# Exploring a nanobody interface on a Nif11 domain protein

The starting design is a 121-residue nanobody (VHH), modelled with all three CDR loops against a largely helical patch of a Nif11 domain-containing protein from Hyphomicrobiales. Every structure and binding effect here is computed, not measured.

Target, possibly one domain of the full protein: MTNADMDRLKTDASGNTGLSAVLAEAVEGFSSTEDAVRFLASRGFEVTASDLAAAASDTEAPAEAEESEDAEEDGYGALMRFVRQS

Starting nanobody: QVQLVESGGALVQPGGSLRLSCAASGFTGINFWMRWYRQAPGKEREWVAGIAIFSGKISYEDSVEGRFTISRDDARNTVYLQMNSLKPEDTAVYYCAAREFGSDYGAYDYWGQGTQVTVSS

Predicted complex (target, then binder):
Amino acid sequence: MTNADMDRLKTDASGNTGLSAVLAEAVEGFSSTEDAVRFLASRGFEVTASDLAAAASDTEAPAEAEESEDAEEDGYGALMRFVRQS
Amino acid sequence: QVQLVESGGALVQPGGSLRLSCAASGFTGINFWMRWYRQAPGKEREWVAGIAIFSGKISYEDSVEGRFTISRDDARNTVYLQMNSLKPEDTAVYYCAAREFGSDYGAYDYWGQGTQVTVSS
Repeated sequence: MTNADMDRLKTDASGNTGLSAVLAEAVEGFSSTEDAVRFLASRGFEVTASDLAAAASDTEAPAEAEESEDAEEDGYGALMRFVRQS
Repeated sequence: QVQLVESGGALVQPGGSLRLSCAASGFTGINFWMRWYRQAPGKEREWVAGIAIFSGKISYEDSVEGRFTISRDDARNTVYLQMNSLKPEDTAVYYCAAREFGSDYGAYDYWGQGTQVTVSS
């Protein structure tokens, strides 16, 4: 269940979507991963702090990712960066 | 319906103190910010201070940090701006604003009517 919601979160909050924009903005107001968990629950994503931490430490070609010209961080990316720095 | 009502604006002398209040109603959750903005005559509206209701995180514009304090009273659903060491440059109409994240993945802005603060000898 939690893995499915993480997959859905990654899909829905990546790229140029409404959730992506809202999440990117909301992340600037988070003080802890618990805040992120509560916000995501309010949007129908049942994920845990452990799910977020695991996703944030997943290393997909983070070096350079130059195949994409999407220089701007999307909402999912902003969330992952916040979780890594927490 | 979300409504924001400011109060507390007044004429004060330089060095004085004033507390603004913003009474909020109509929110159904905690997924919003409450912010104070101000607009001086002939200038653009500028952000002053804010609090993320969903986390309690507070931030200030550099020129007011140390002089102004934002706080909230959950029991009254009210946000305050305590303004100390007031200067003539703080003269402005002060607005309470909220930015709410809706369940439809939208974000919505709400504004109060404004309250005048005048700092003059």

Numbering runs sequentially along each chain rather than following an antibody scheme.

In CDR1, Asn31 rests against target Phe39 and hydrogen-bonds to target Ser42, while Trp33 covers target Glu28 and Gly29. CDR2 gathers around that glycine: Ala52 and Phe54 touch it, and Ser55 and Lys57 hydrogen-bond to the target backbone at Gly29 and Glu28, respectively. In CDR3, Arg99 forms a salt bridge with target Glu25, Phe101 nestles among target Val22, Glu25, Ala26 and Phe39, and Tyr105 lies on target Gly18 and Leu19.

Each trial makes replacements in the best nanobody so far, called the parent.

## Trial 1

With p.Trp33Ile/p.Gly102Leu/p.Ser103Pro, predicted binding is weaker. The variant removes the indole covering target Glu28 and Gly29, and adds bulk and stiffness where CDR3 grazes target Arg43. Its placement is uncertain, and the three effects cannot be separated. The starting design remains the parent.

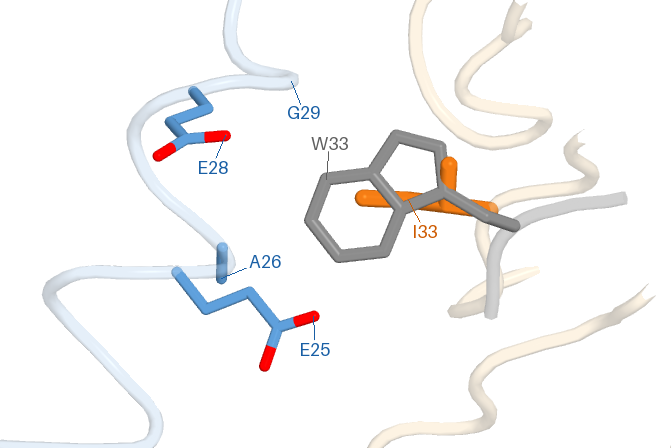
Binder p.Trp33Ile near target Glu25, Ala26, Glu28 and Gly29, with the old side chain gray, the new one orange and the target blue. The close-ups each come from a single predicted structure, whose polar contacts are dashed; some don't hold up in repeat predictions, and the text doesn't count them.

## Trial 2

Predicted affinity is much lower for p.Ser55Asn/p.Phe101Glu/p.Gly102Asp. In the parent, Ser55 bonds to the target backbone and Phe101 occupies a largely nonpolar patch. Burying glutamate there would plausibly be costly, though with three replacements and no reliable pose, the cause stays open.

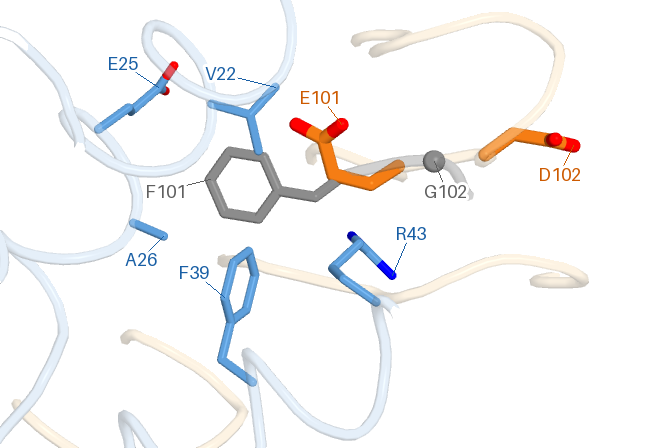
Binder p.Phe101Glu/p.Gly102Asp laid onto the parent's pose, with target Val22, Glu25, Ala26, Phe39 and Arg43.

## Trial 3

The combination p.Asn31Val/p.Ala52Lys/p.Phe54Leu is predicted to destabilize the complex greatly. Valine cannot reproduce the side-chain hydrogen bond to target Ser42, lysine needs more room than alanine beside target Gly29, and leucine removes a ring from target Phe30's side. Any could contribute, and the new contacts are unresolved.

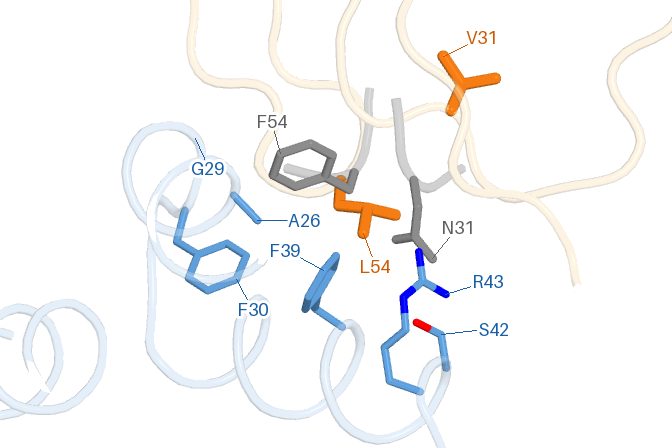
Binder p.Asn31Val/p.Phe54Leu laid onto the parent's pose, near target Gly29, Phe30, Phe39 and Ser42.

## Trial 4

With p.Asn31Asp, predicted binding is much stronger. Aspartate is nearly the same shape as asparagine and stays against target Phe39, but trades the hydrogen bond to target Ser42 for a salt bridge with target Arg43. That charge pairing probably explains the gain. Elsewhere, binder Ser55 shifts its packing from target Asp35 to Phe30. This variant becomes the parent.

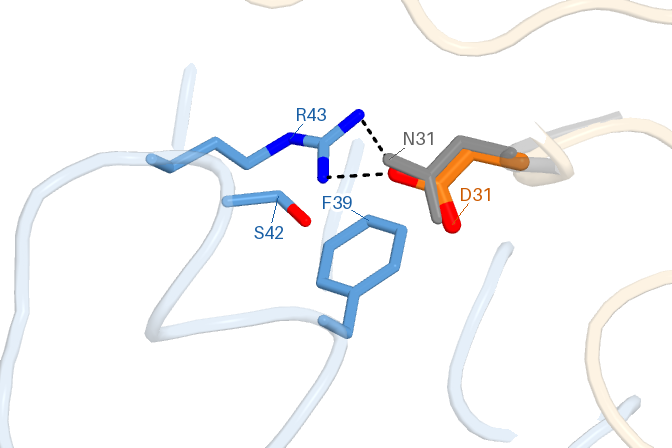
Binder p.Asn31Asp beside target Phe39, Ser42 and Arg43.

## Trial 5

The replacement p.Tyr105Val sharply reduces predicted binding. In the current parent, this CDR3 tyrosine spans target Gly18, Leu19 and Arg43. Valine probably cannot cover the same surface as a broad ring, although the variant is too uncertainly placed to show this.

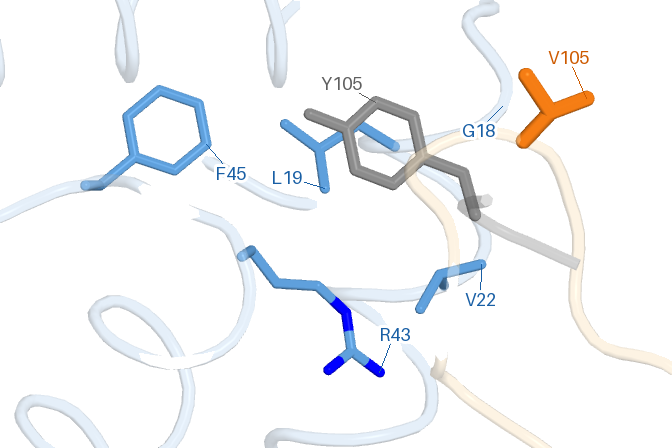
Binder p.Tyr105Val among target Gly18, Leu19, Val22, Arg43 and Phe45.

## Trial 6

Predicted binding is essentially unchanged by p.Ser103Pro. Serine only brushes target Ser42 and Arg43, and proline keeps a glancing contact with the arginine. This peripheral CDR3 position appears to accept a constrained backbone without benefiting from it, so the parent keeps serine.

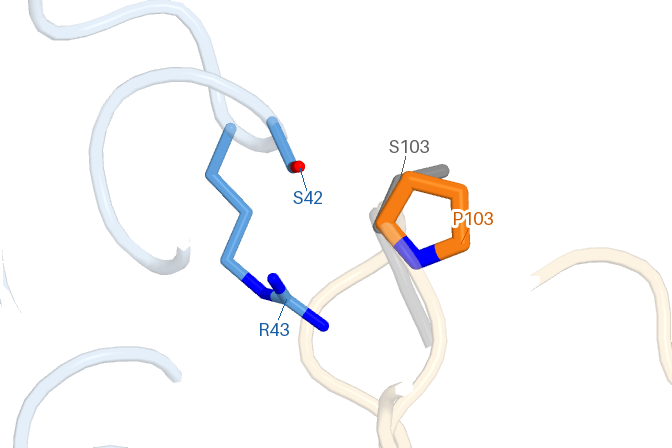
Binder p.Ser103Pro beside target Ser42 and Arg43.

## Trial 7

For p.Phe54Tyr, predicted affinity is far lower. The parent's ring sits against target Gly29 and Phe30, and tyrosine adds only a hydroxyl. There may be no room or bonding partner for that group, but no dependable pose is available to check.

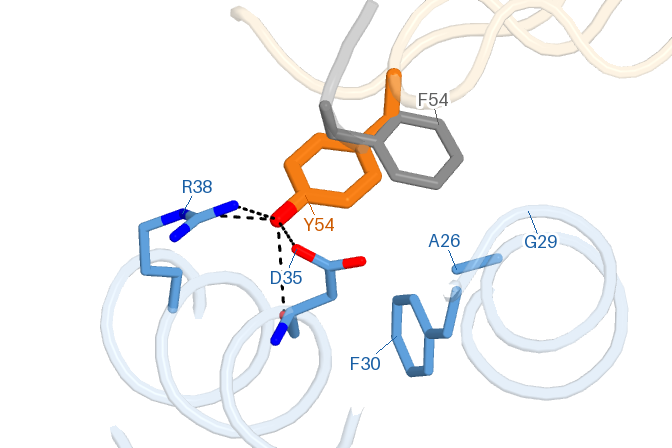
Binder p.Phe54Tyr with target Ala26, Gly29, Phe30, Asp35 and Arg38.

## Trial 8

The replacement p.Gly106Ser leaves predicted binding about the same. Both residues merely skim target Val22, so the small polar side chain seems to add little. The parent keeps glycine.

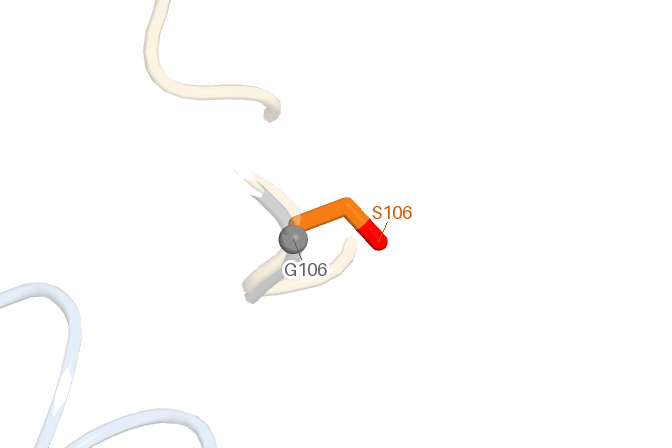
Binder p.Gly106Ser, with no target residue close enough to draw.

## Trial 9

Predicted binding is much weaker with p.Tyr105Arg. Arginine has reach, but substitutes a flexible, positive side chain for the ring against target Gly18, Leu19 and Arg43. Lost packing and repulsion from Arg43 are both plausible, though the variant's position is unclear.

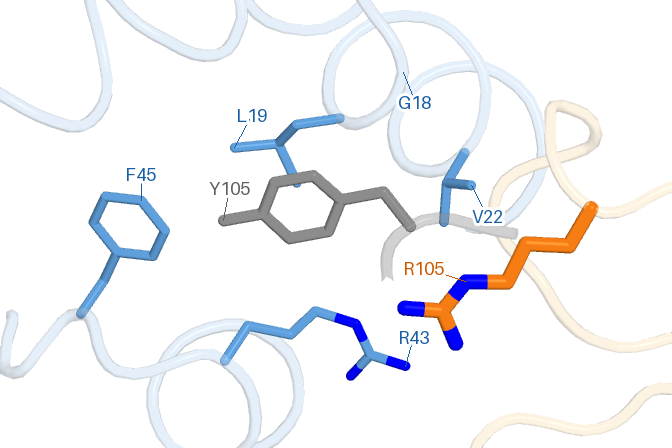
Binder p.Tyr105Arg laid onto the parent's pose, near target Gly18, Leu19 and Arg43.

## Trial 10

With p.Tyr105Leu, predicted affinity is much lower, and no convincing pose emerges. Leucine offers nonpolar bulk for target Gly18 and Leu19, but is branched rather than flat. Together with valine and arginine, it suggests that neither hydrophobicity nor length can stand in for tyrosine's shape.

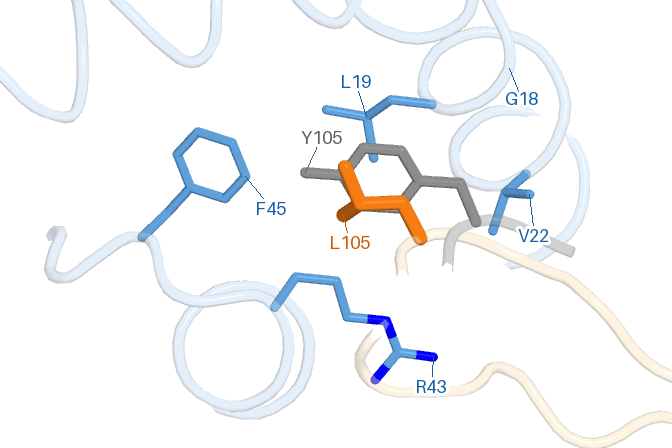
Binder p.Tyr105Leu among target Gly18, Leu19, Val22, Arg43 and Phe45.

## Trial 11

The replacement p.Asp31Pro is predicted to destabilize the complex severely. Proline has no charge to pair with target Arg43 and may also distort CDR1 beside target Phe39. Its contacts are unresolved, but the result fits an important role for the salt bridge.

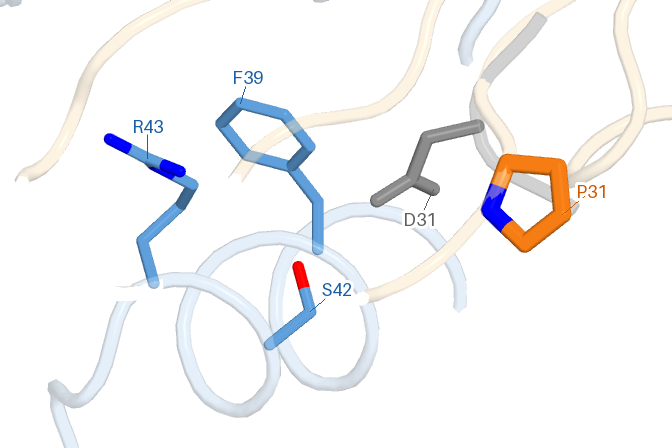
Binder p.Asp31Pro beside target Phe39, Ser42 and Arg43.

## Trial 12

Predicted binding is greatly reduced by p.Ile30Leu/p.Asp31Asn/p.Phe101Tyr. Binder Ile30 hardly reaches target Arg38, so the other replacements are likelier causes: one undoes the gain from trial 4, and the other brings a hydroxyl to the patch around target Val22 and Phe39. Neither is isolated here, and the variant cannot be placed reliably.

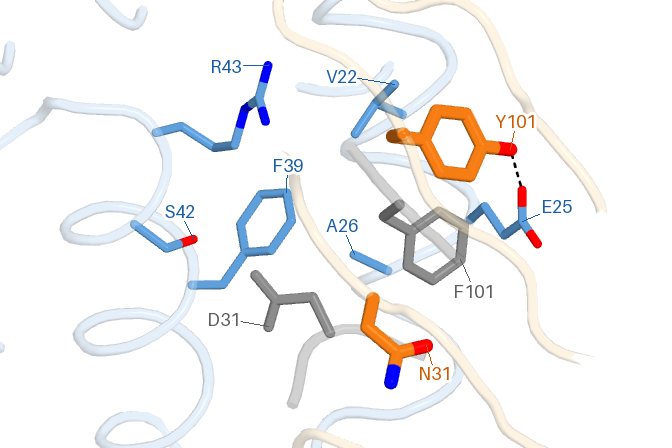
Binder p.Asp31Asn/p.Phe101Tyr near target Val22, Ala26, Phe39 and Arg43.

## Trial 13

For p.Ser55Leu/p.Ser103Tyr/p.Tyr105Ile, predicted binding is far weaker. The variant loses the serine bonded to target Gly29 and the ring on target Gly18 and Leu19, while adding bulk near target Arg43. Its pose is uncertain. Earlier trials suggest that losing binder Tyr105 could be enough.

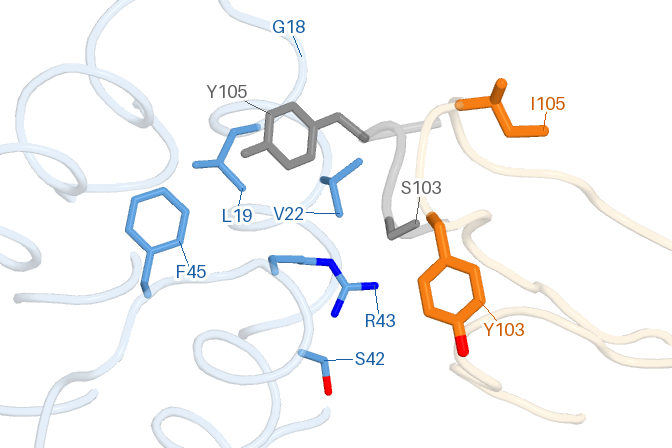
Binder p.Ser103Tyr/p.Tyr105Ile laid onto the parent's pose, near target Gly18, Leu19, Ser42 and Arg43.

## Trial 14

Predicted affinity is lower with p.Gly102Tyr. Glycine only grazes target Arg43, whereas tyrosine makes a backbone hydrogen bond to it, so the contacts do not explain the loss. Perhaps the loop benefits from glycine's small size or flexibility.

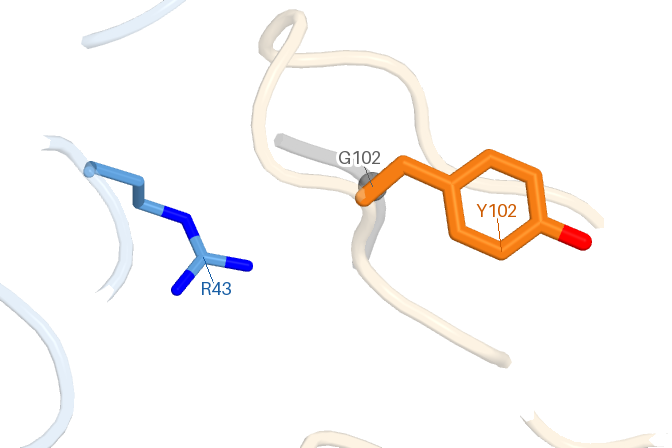
Binder p.Gly102Tyr beside target Arg43.

## Trial 15

The replacement p.Ser55Tyr makes predicted binding much weaker. Serine lies against target Phe30 and hydrogen-bonds to the backbone of target Gly29. Tyrosine carries its hydroxyl at the far end of a bulky ring, probably unsuited to such close quarters, though its placement is unknown.

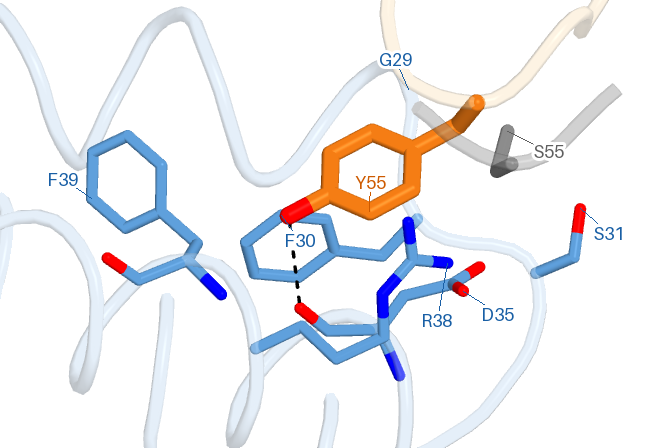
Binder p.Ser55Tyr near target Gly29, Phe30, Ser31 and Asp35.

## Trial 16

Together, p.Asp31Met/p.Phe101Trp/p.Tyr105Trp are predicted to destabilize the complex strongly. Methionine removes the charge facing target Arg43, and the tryptophans may overfill the sites around target Val22 and Leu19. With no trustworthy pose and all three changed at once, the larger rings cannot be judged separately.

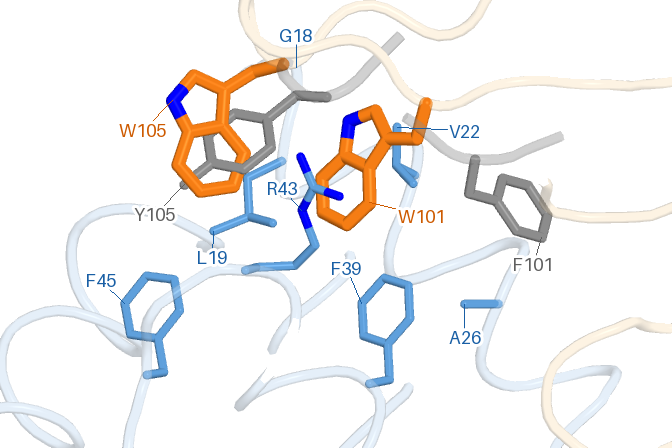
Binder p.Phe101Trp/p.Tyr105Trp near target Leu19, Val22, Phe39 and Arg43.

## Trial 17

Predicted affinity falls steeply with p.Phe54Val/p.Ser55Gln/p.Lys57Thr. This rewrites much of CDR2's contact surface, including the ring against target Phe30 and the residues bonding to the target backbone at Glu28 and Gly29. The new side chains may have unsuitable lengths, but their contacts remain undetermined.

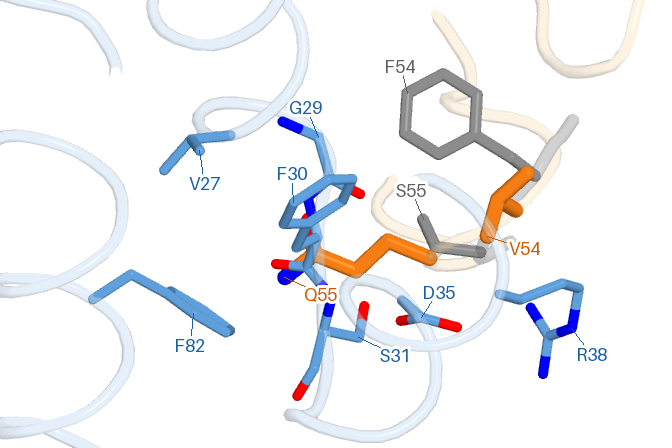
Binder p.Phe54Val/p.Ser55Gln laid onto the parent's pose, near target Gly29, Phe30, Ser31 and Asp35.

## Trial 18

With p.Ala52Thr/p.Ser55Tyr/p.Gly102Met, predicted binding is greatly reduced, and no clear pose results. Tyrosine at binder position 55 is already damaging alone, so it could account for the loss. Any cost of threonine beside target Gly29 or methionine near target Arg43 is hidden.

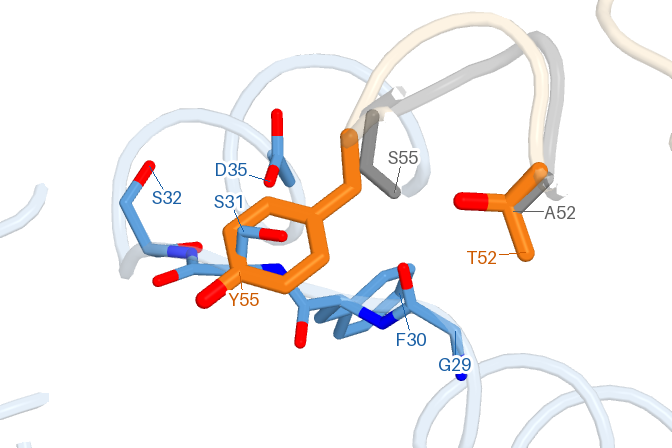
Binder p.Ala52Thr/p.Ser55Tyr laid onto the parent's pose, with target Gly29, Phe30, Ser31, Ser32 and Asp35.

## Trial 19

Predicted binding is improved by p.Trp33Ile/p.Gly106Ser/p.Asp109Thr, and all three are carried forward. Isoleucine gives up tryptophan's packing against target Glu28 and Gly29, Ser106 only skims target Val22, and position 109 has no persistent target contact before or after. These contacts do not explain the gain. Since p.Gly106Ser is neutral alone, an indirect effect of the other replacements or the combination seems likely, perhaps through loop shape or charge.

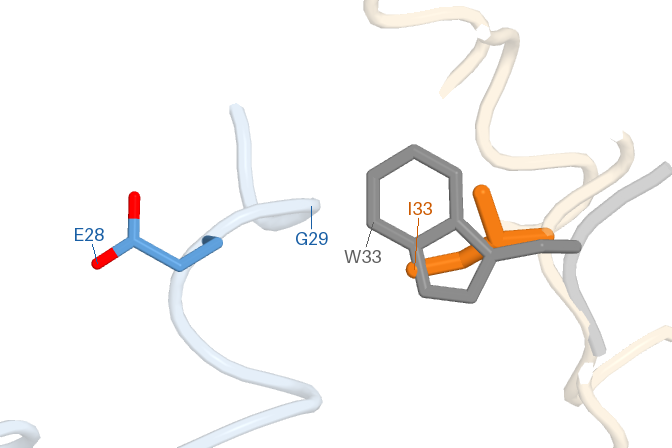
Binder p.Trp33Ile with target Glu28 and Gly29.

## What this target wants

The best design comes from trial 19 and carries p.Asn31Asp/p.Trp33Ile/p.Gly106Ser/p.Asp109Thr. Its predicted binding is much stronger than the starting design's, with moderate confidence in the modelled interface.

Final nanobody: QVQLVESGGALVQPGGSLRLSCAASGFTGIDFIMRWYRQAPGKEREWVAGIAIFSGKISYEDSVEGRFTISRDDARNTVYLQMNSLKPEDTAVYYCAAREFGSDYSAYTYWGQGTQVTVSS

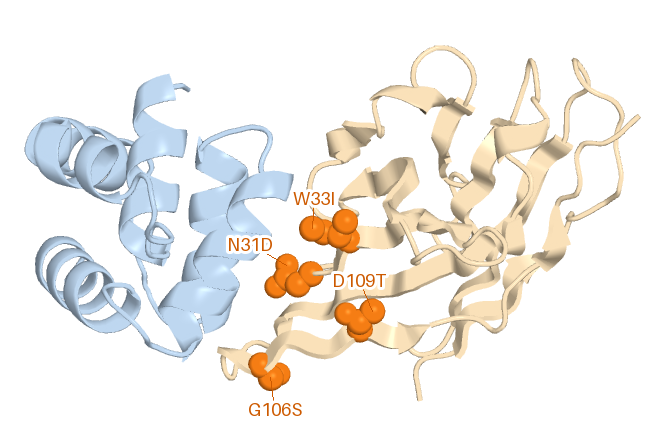
The final complex, with the target pale blue, the binder pale orange and side chains that differ from the start as orange spheres.

The predictions favor a short acidic side chain at binder position 31, where aspartate touches target Phe39 and pairs with target Arg43. It provides the only gain traceable to a single replacement.

In CDR2, they favor phenylalanine at 54 against target Gly29 and Phe30, and a small hydrogen-bonding serine at 55. Compact Ala52 and long, backbone-bonding Lys57 complete this part of the binder, though neither is tested alone.

In CDR3, they favor tyrosine's flat ring at 105, across target Gly18, Leu19 and Arg43. Phe101 appears well suited to the nonpolar patch, although it is only replaced in combinations. Glycine is preferred to tyrosine at 102, and in the final design it makes a backbone hydrogen bond to target Arg43. Positive Arg99 pairs with target Glu25 but is never varied.

The predictions argue against removing the charge at binder position 31, adding a hydroxyl at 54, putting a large ring at 55 or 102, or taking the ring from 105. There appears to be more freedom at 103 and 106 and, in at least one combination, at 33 and 109.